The target was pyridoxine/pyridoxamine 5'-phosphate oxidase from Bacteroidota.

Target sequence: MYDLSNFRKNYSGKSLEINTMPANPFDWFSFWFDEAIHNEWGEANAMVLSTTDSEGKPHSRVVLLKEFSENGFVFFTNYESHKGKHIQANATVALLFFWQKLQRQVRIEGMATKLSPQQSDNYFYSRPYENQIAAMVSKQSQPLESKEKLLQEYEKLLKEQNAIRPCNWGGYIIKPFYFEFWQGQPNRLHERVVYQLENSNWIKYLLYP

Starting minibinder: MRELRRRFPDIAFRIRVYRRRDGSLFVVAYAVVPDADAADAFKAGVVAAFRRRYPDIADRITFVTREGGPLPPPRRR

Backbone model:
Amino acid sequence: MYDLSNFRKNYSGKSLEINTMPANPFDWFSFWFDEAIHNEWGEANAMVLSTTDSEGKPHSRVVLLKEFSENGFVFFTNYESHKGKHIQANATVALLFFWQKLQRQVRIEGMATKLSPQQSDNYFYSRPYENQIAAMVSKQSQPLESKEKLLQEYEKLLKEQNAIRPCNWGGYIIKPFYFEFWQGQPNRLHERVVYQLENSNWIKYLLYP
Amino acid sequence: MRELRRRFPDIAFRIRVYRRRDGSLFVVAYAVVPDADAADAFKAGVVAAFRRRYPDIADRITFVTREGGPLPPPRRR
Repeated sequence: MYDLSNFRKNYSGKSLEINTMPANPFDWFSFWFDEAIHNEWGEANAMVLSTTDSEGKPHSRVVLLKEFSENGFVFFTNYESHKGKHIQANATVALLFFWQKLQRQVRIEGMATKLSPQQSDNYFYSRPYENQIAAMVSKQSQPLESKEKLLQEYEKLLKEQNAIRPCNWGGYIIKPFYFEFWQGQPNRLHERVVYQLENSNWIKYLLYP
Repeated sequence: MRELRRRFPDIAFRIRVYRRRDGSLFVVAYAVVPDADAADAFKAGVVAAFRRRYPDIADRITFVTREGGPLPPPRRR
């Protein structure tokens, strides 16, 4: 028989108590995110974005959380990428944070909308100049003919000192209507608390493991 | 941190910093800001402060920001 007693001590130090959790799921996400910063070796902001294409087929990839507030969760991308085209066809998306060291997951469902051009400009121009140029030469999800040609284009633009945000580069904000907080436990009775947006209010309830 | 407190005395904030294995930095700023202009100024200030402090890795600093809501508790040793 495998002895799990030491795992239980490390694991059972954190429990989901629905009656003590805040009414606002963003506050609980923020507490879990803050804990993940130190425990996940600086990868706490990686999230799986799930999209649905115009035929109803699911697609997933990792994107990086850049901002969040009660208005939603923000990431930046090329709007003409596969994920960008999927969101334009179907704005309902899912996010998954997996914090393995804490044995935690957060599942979020919501509606994705583009940030304003001004908000996307503010973020684009806040980046180091070299990263701005890299975004200008990037044709995400398109075949690359050669690394040498890409580097030549990059070096040319770098010398011109005139970075302009590409119109197809910008941010999405995902406004949630559903959160699930999942806490792994050594006895396999994992804890699951859902927040569901109903009539502008968050209601919370438990799910079976 | 002291520079940001002097520049933004009326913004309550908490900054978390983590150095990744590859030497890059992960920086998270939690702030209670009065309006969008203050939020933009604070975010720009955080970015500038960290790039000045870590010039050798300025292009390898990841920033994440939360506006509003309660700040996370302090972490003291």

All structures and effects on binding were computed, and none was tested at the bench.

The first variant, R66K in the binder's third strand, brought no real gain or loss in predicted binding. The arginine had formed a salt bridge with target D27, hydrogen-bonded to target S30 and rested against target F68. Lysine kept only the F68 contact, suggesting that those polar links were dispensable here. The starting design remained the reference, the best design so far and the basis for the next variant.

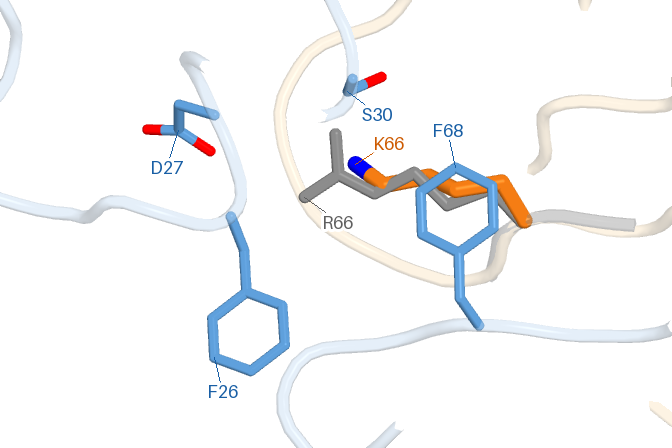
Binder R66K near target D27, S30 and F68, with the old side chain in gray, the new in orange and target residues in blue. Dashes in these pictures mark polar contacts in a single prediction; only those that persist from model to model count as bonds in the text.

With F26Y and P72M, the binder was predicted to bind far less tightly. Its F26, in the second strand, had nestled against target I37, G42 and N45, and its loop residue P72 against target D34. The variant could not be placed reliably on the target. The added hydroxyl may have been hard to accommodate, but either replacement could have been responsible.

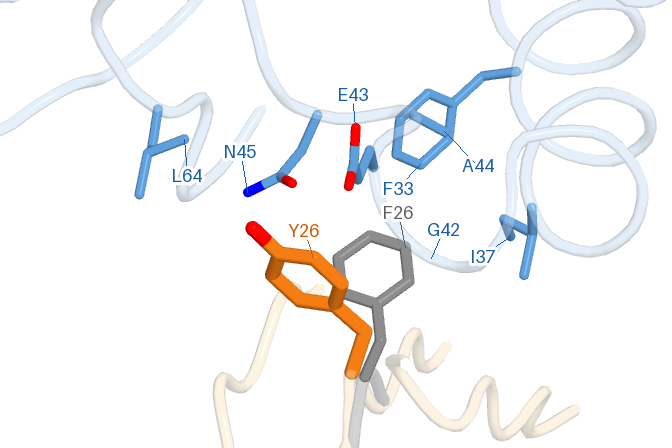
Binder F26Y among target F33, I37, G42 and N45.

Predicted binding after F26A and T65L was far weaker, with no dependable binding geometry. Alanine removed the ring that had covered target I37, G42 and N45. Binder T65 had made backbone hydrogen bonds with target K66 and F68, which leucine could in principle also make. That made the missing ring a plausible cause, though it was not tested separately.

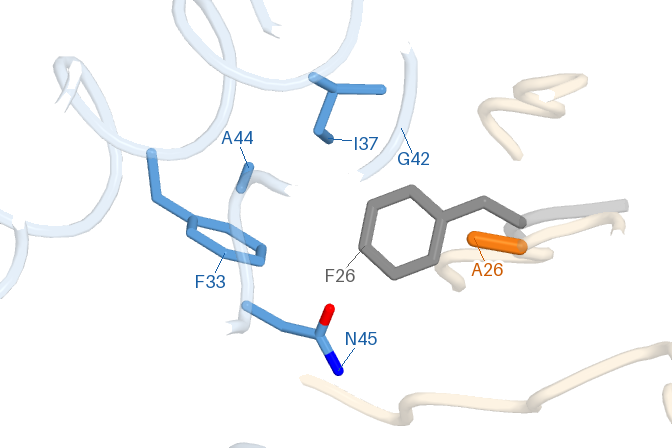
Binder F26A among target F33, I37, G42 and N45.

The T65N variant was expected to bind more tightly than the reference. In the binder's third strand, asparagine kept the backbone pairing with target F68 but lost that with target K66, so these contacts did not explain the gain. T65N was carried forward, and the new reference had a somewhat different set of contacts elsewhere too.

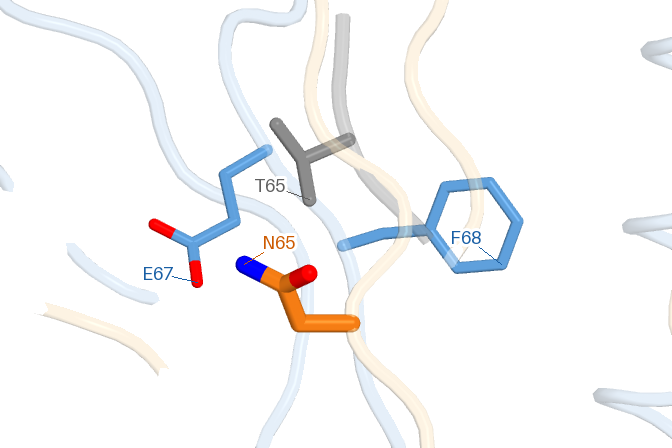
Binder T65N beside target E67 and F68.

Y18F rendered the modeled binder far less sticky toward the target. This first-strand tyrosine had lain against target I37 and H38 and hydrogen-bonded to H38. Phenylalanine lacks only the hydroxyl, yet no convincing complex emerged. The hydrogen bond may have helped orient the binder, at least in this sequence.

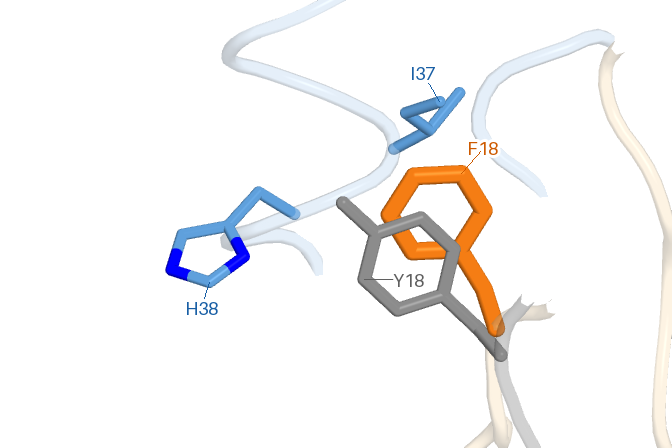
Binder Y18F beside target I37 and H38.

The variant combining Y18F and T62D was one to drop, with far worse predicted binding and no settled position. Binder T62, in the third strand, had touched target F33, L65 and K66 and hydrogen-bonded to target N45 and the L65 backbone. Since Y18F alone had already fared so poorly, this said little about the aspartate.

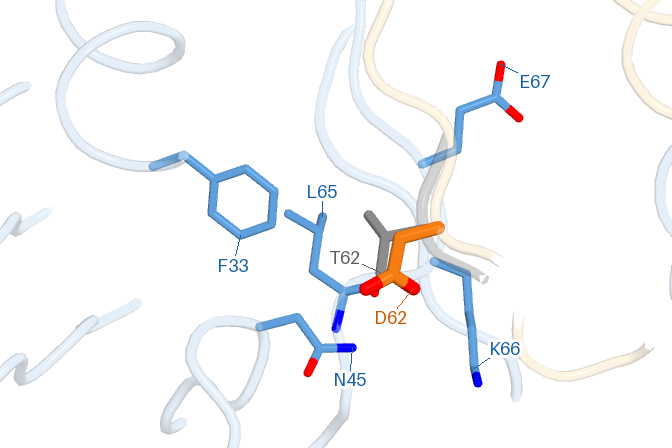
Binder T62D near target F33, N45, L65 and K66.

With I61E, the binder appeared in the models to hold on far less tightly. Its third-strand I61 had only grazed target K66. A glutamate might have paired with that lysine, but no reliable arrangement was found. Perhaps the isoleucine supported the binder's own fold, as its slight target contact did not account for the loss.

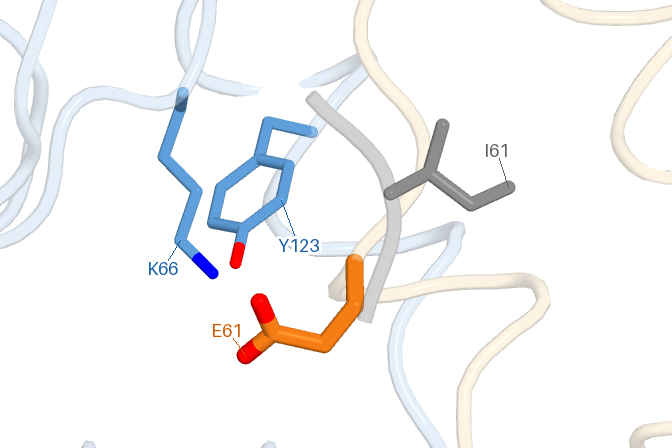
Binder I61E near target K66 and Y123.

Computed binding after Y18F and P70A was about the same, and the reference stood. Binder F18 still met target I37 but lost H38. In a binder loop, alanine gave up P70's glancing contact with target D27, while binder A58 gained one with target R127. P70A apparently offset the cost of Y18F, for unclear reasons, so the tyrosine hydroxyl was not always required.

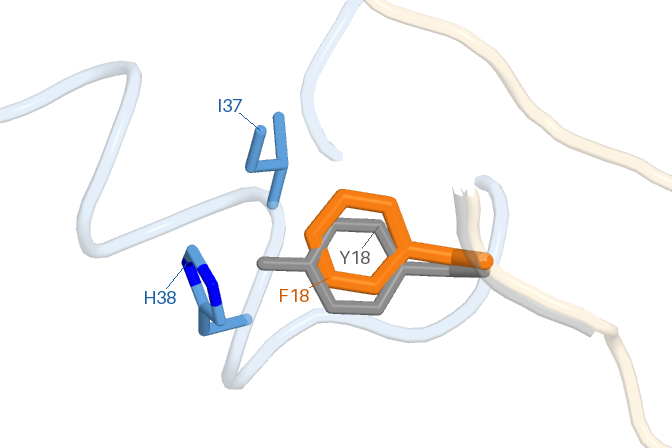
Binder Y18F with target I37 and H38.

The variant carrying P55M and P73K was expected to bind less tightly than the reference. Binder position 55 just brushed target P128 before and after, and position 73 had no lasting contact either way. Elsewhere, binder K43 lost its packing against target E67, as did binder P72 against target D34. Prolines stiffen loops, so replacing them may have acted indirectly.

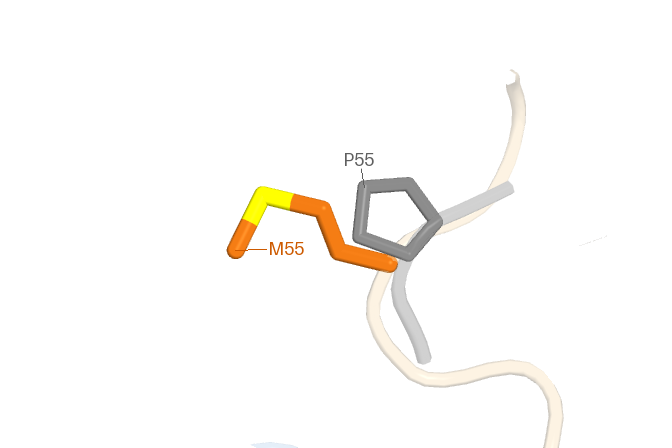
Binder P55M, with no target residue near enough to be drawn.

Together, R20L and K43V made the binder far less sticky in the predictions and left its placement uncertain. Binder R20, in the first strand, had formed a salt bridge with target E43, and binder K43, in the second helix, with target E67. Hydrophobic side chains could not replace those charge pairs, though the blame could not be divided between them.

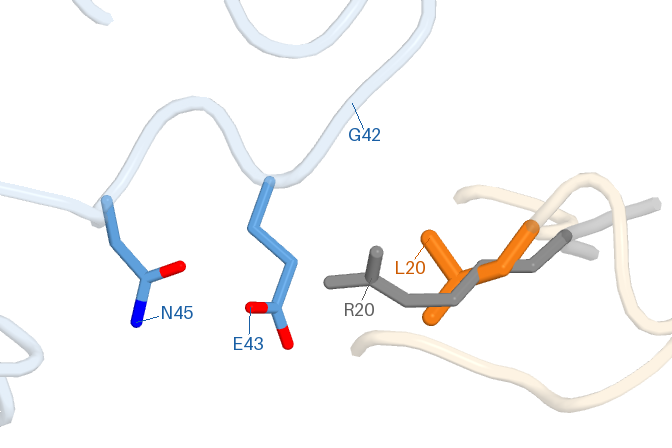
Binder R20L near target G42, E43 and N45.

The K43R and D59Y variant was a discard, computed to bind far worse and lacking a clear docking position. The binder's loop residue D59 had formed a salt bridge with target R127 and hydrogen bonds with target K66, Y123 and N131. A bulky, neutral tyrosine may have disrupted that network. Alternatively, arginine may have fitted target E67 less well than lysine despite keeping the charge.

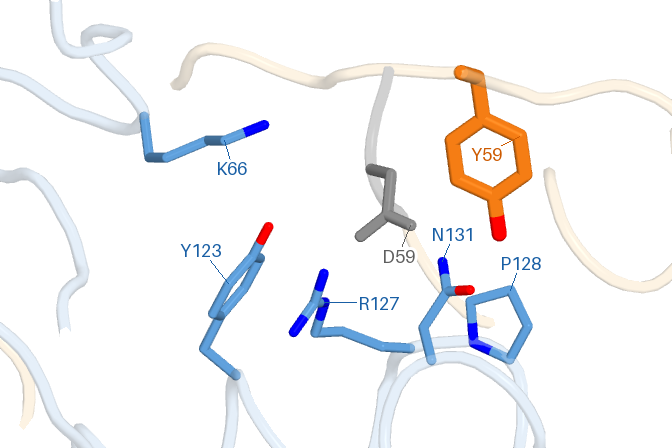
Binder D59Y among target K66, Y123, R127 and N131.

With E67F, the binder was predicted to bind about as tightly as before. This third-strand position exchanged a backbone hydrogen bond to target E70 for packing against target S69 and N71. Binder R75 gained a salt bridge to target E35, while binder P72 came off target D34. The changes seemed to balance, and the reference stayed.

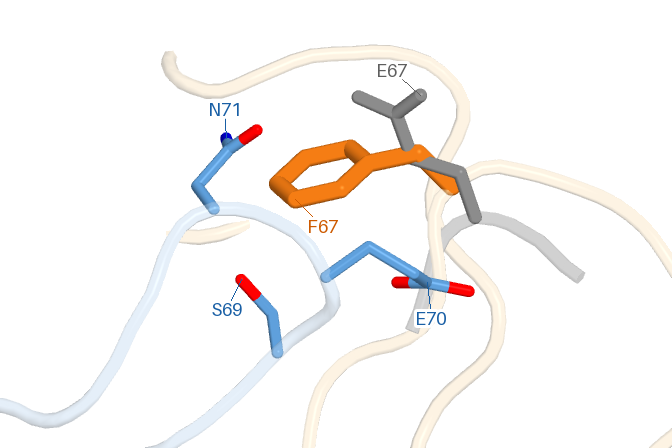
Binder E67F beside target S69, E70 and N71.

Modeled binding after K43N was far weaker, and no trustworthy complex formed. The shorter, neutral asparagine could not reproduce the lysine's salt bridge with target E67. Made alone, this replacement showed that binder position 43 mattered in the models, probably through both charge and reach.

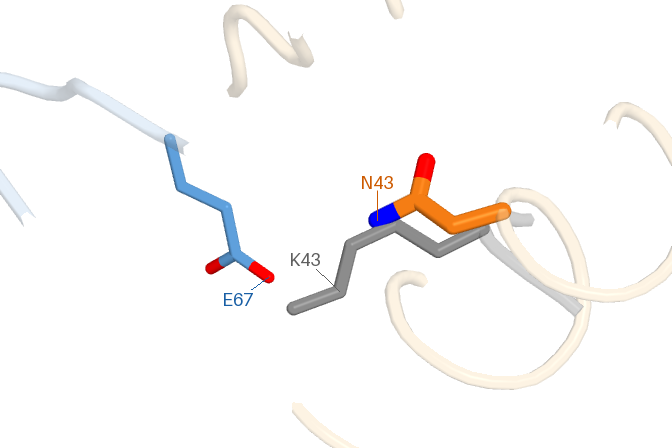
Binder K43N with target E67.

The Y30K and D59M variant was expected to bind far less tightly than the reference. Binder Y30, in the second strand, had leaned on target D34 and hydrogen-bonded to it. Lysine offered a complementary charge but no ring, while methionine removed binder D59's charge opposite target R127. The binder found no definite seat, and either loss might have been the cause.

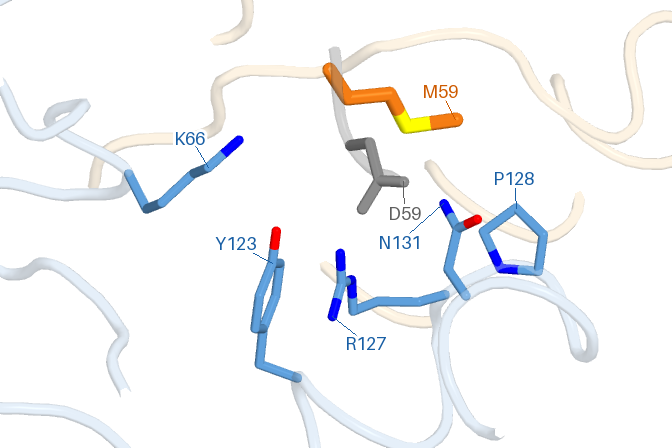
Binder D59M among target K66, Y123, R127 and N131.

T62D with E67F rendered the modeled binder stickier, and both joined T65N in a new reference. The binder shifted, and its D62 kept none of the threonine's contacts around target F33, N45 and L65. Its F67 now lay against target E67 and paired backbones with target F68. Binder Y18 left target I37 and gained W41 and G42, and binder F26 also reached target G42. Packing was lost between binder K43 and target E67, and between binder A58 and target S126. E67F alone had been neutral and T62D was never tried alone, so the gain may have depended on the pair and the repositioning.

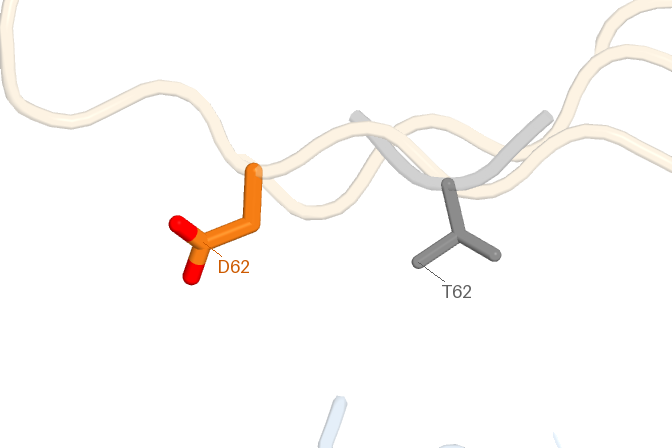
Binder T62D, with no target residue near enough to be drawn.

The G69E variant was one to set aside, with far worse predicted binding. The binder's loop glycine had skimmed target D27, whereas glutamate made no stable contact. The binder moved, separating its R16 from target D34 and I37, and its R20 from the backbone of target G42. Repulsion from target D27 or the loss of glycine's flexibility could have driven this.

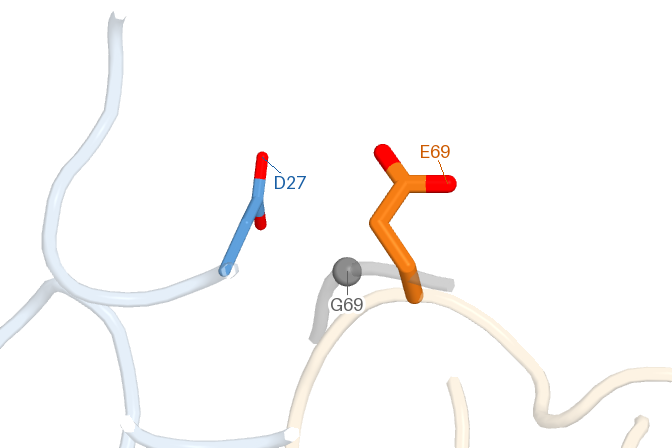
Binder G69E near target D27.

With R16L, the binder was computed to bind far less tightly. In the first strand, leucine retained arginine's contact with target I37 but not its salt bridge with target D34. The binder shifted, and its Y18, R20 and F26 lost contacts with target H38, G42 and I37, respectively. New contacts, including a salt bridge from binder R14 to target D34, apparently did not compensate.

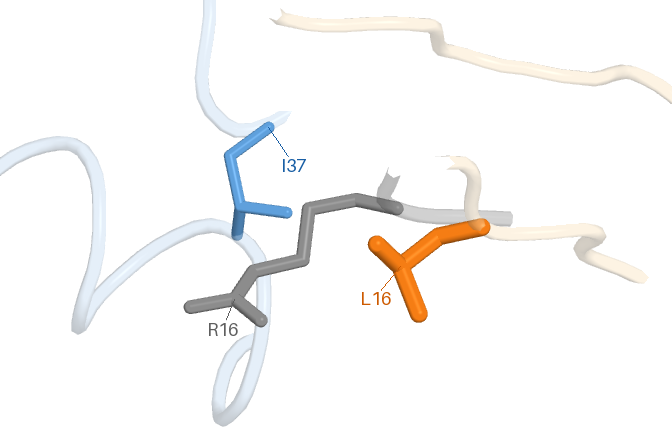
Binder R16L beside target I37.

The best design overall carried T62D, T65N and E67F. Its interface was confidently modeled, and it was predicted to bind far better than the start.

Final sequence: MRELRRRFPDIAFRIRVYRRRDGSLFVVAYAVVPDADAADAFKAGVVAAFRRRYPDIADRIDFVNRFGGPLPPPRRR

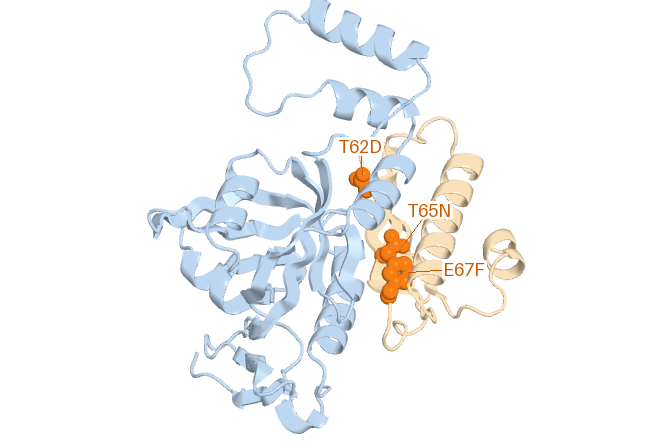
The whole final complex, with the target in pale blue, the binder in pale orange and side chains that differ from the start as orange spheres.

So what did this target want? The predictions favored a binder strand pairing with the backbone of target K66 and F68, best with binder N65 and F67 alongside D62. The best design also covered the patch around target F33 and I37 with the binder's hydrophobic F26, V28 and V64, although the valines were never varied. Binder Y18 lay against target H38 and W41, and tyrosine was the safer ring there.

Around that core, the predictions favored positive side chains facing target acids, most clearly binder R16 at target D34 and binder K43 at target E67, while binder position 66 accepted arginine or lysine. The case for keeping binder F26, R20, Y30 and D59 rested only on paired replacements. The models argued against removing the charge at binder positions 16 or 43, placing glutamate at 61 or 69, or replacing P55 and P73 together. Even residues that hardly met the target could be costly to change.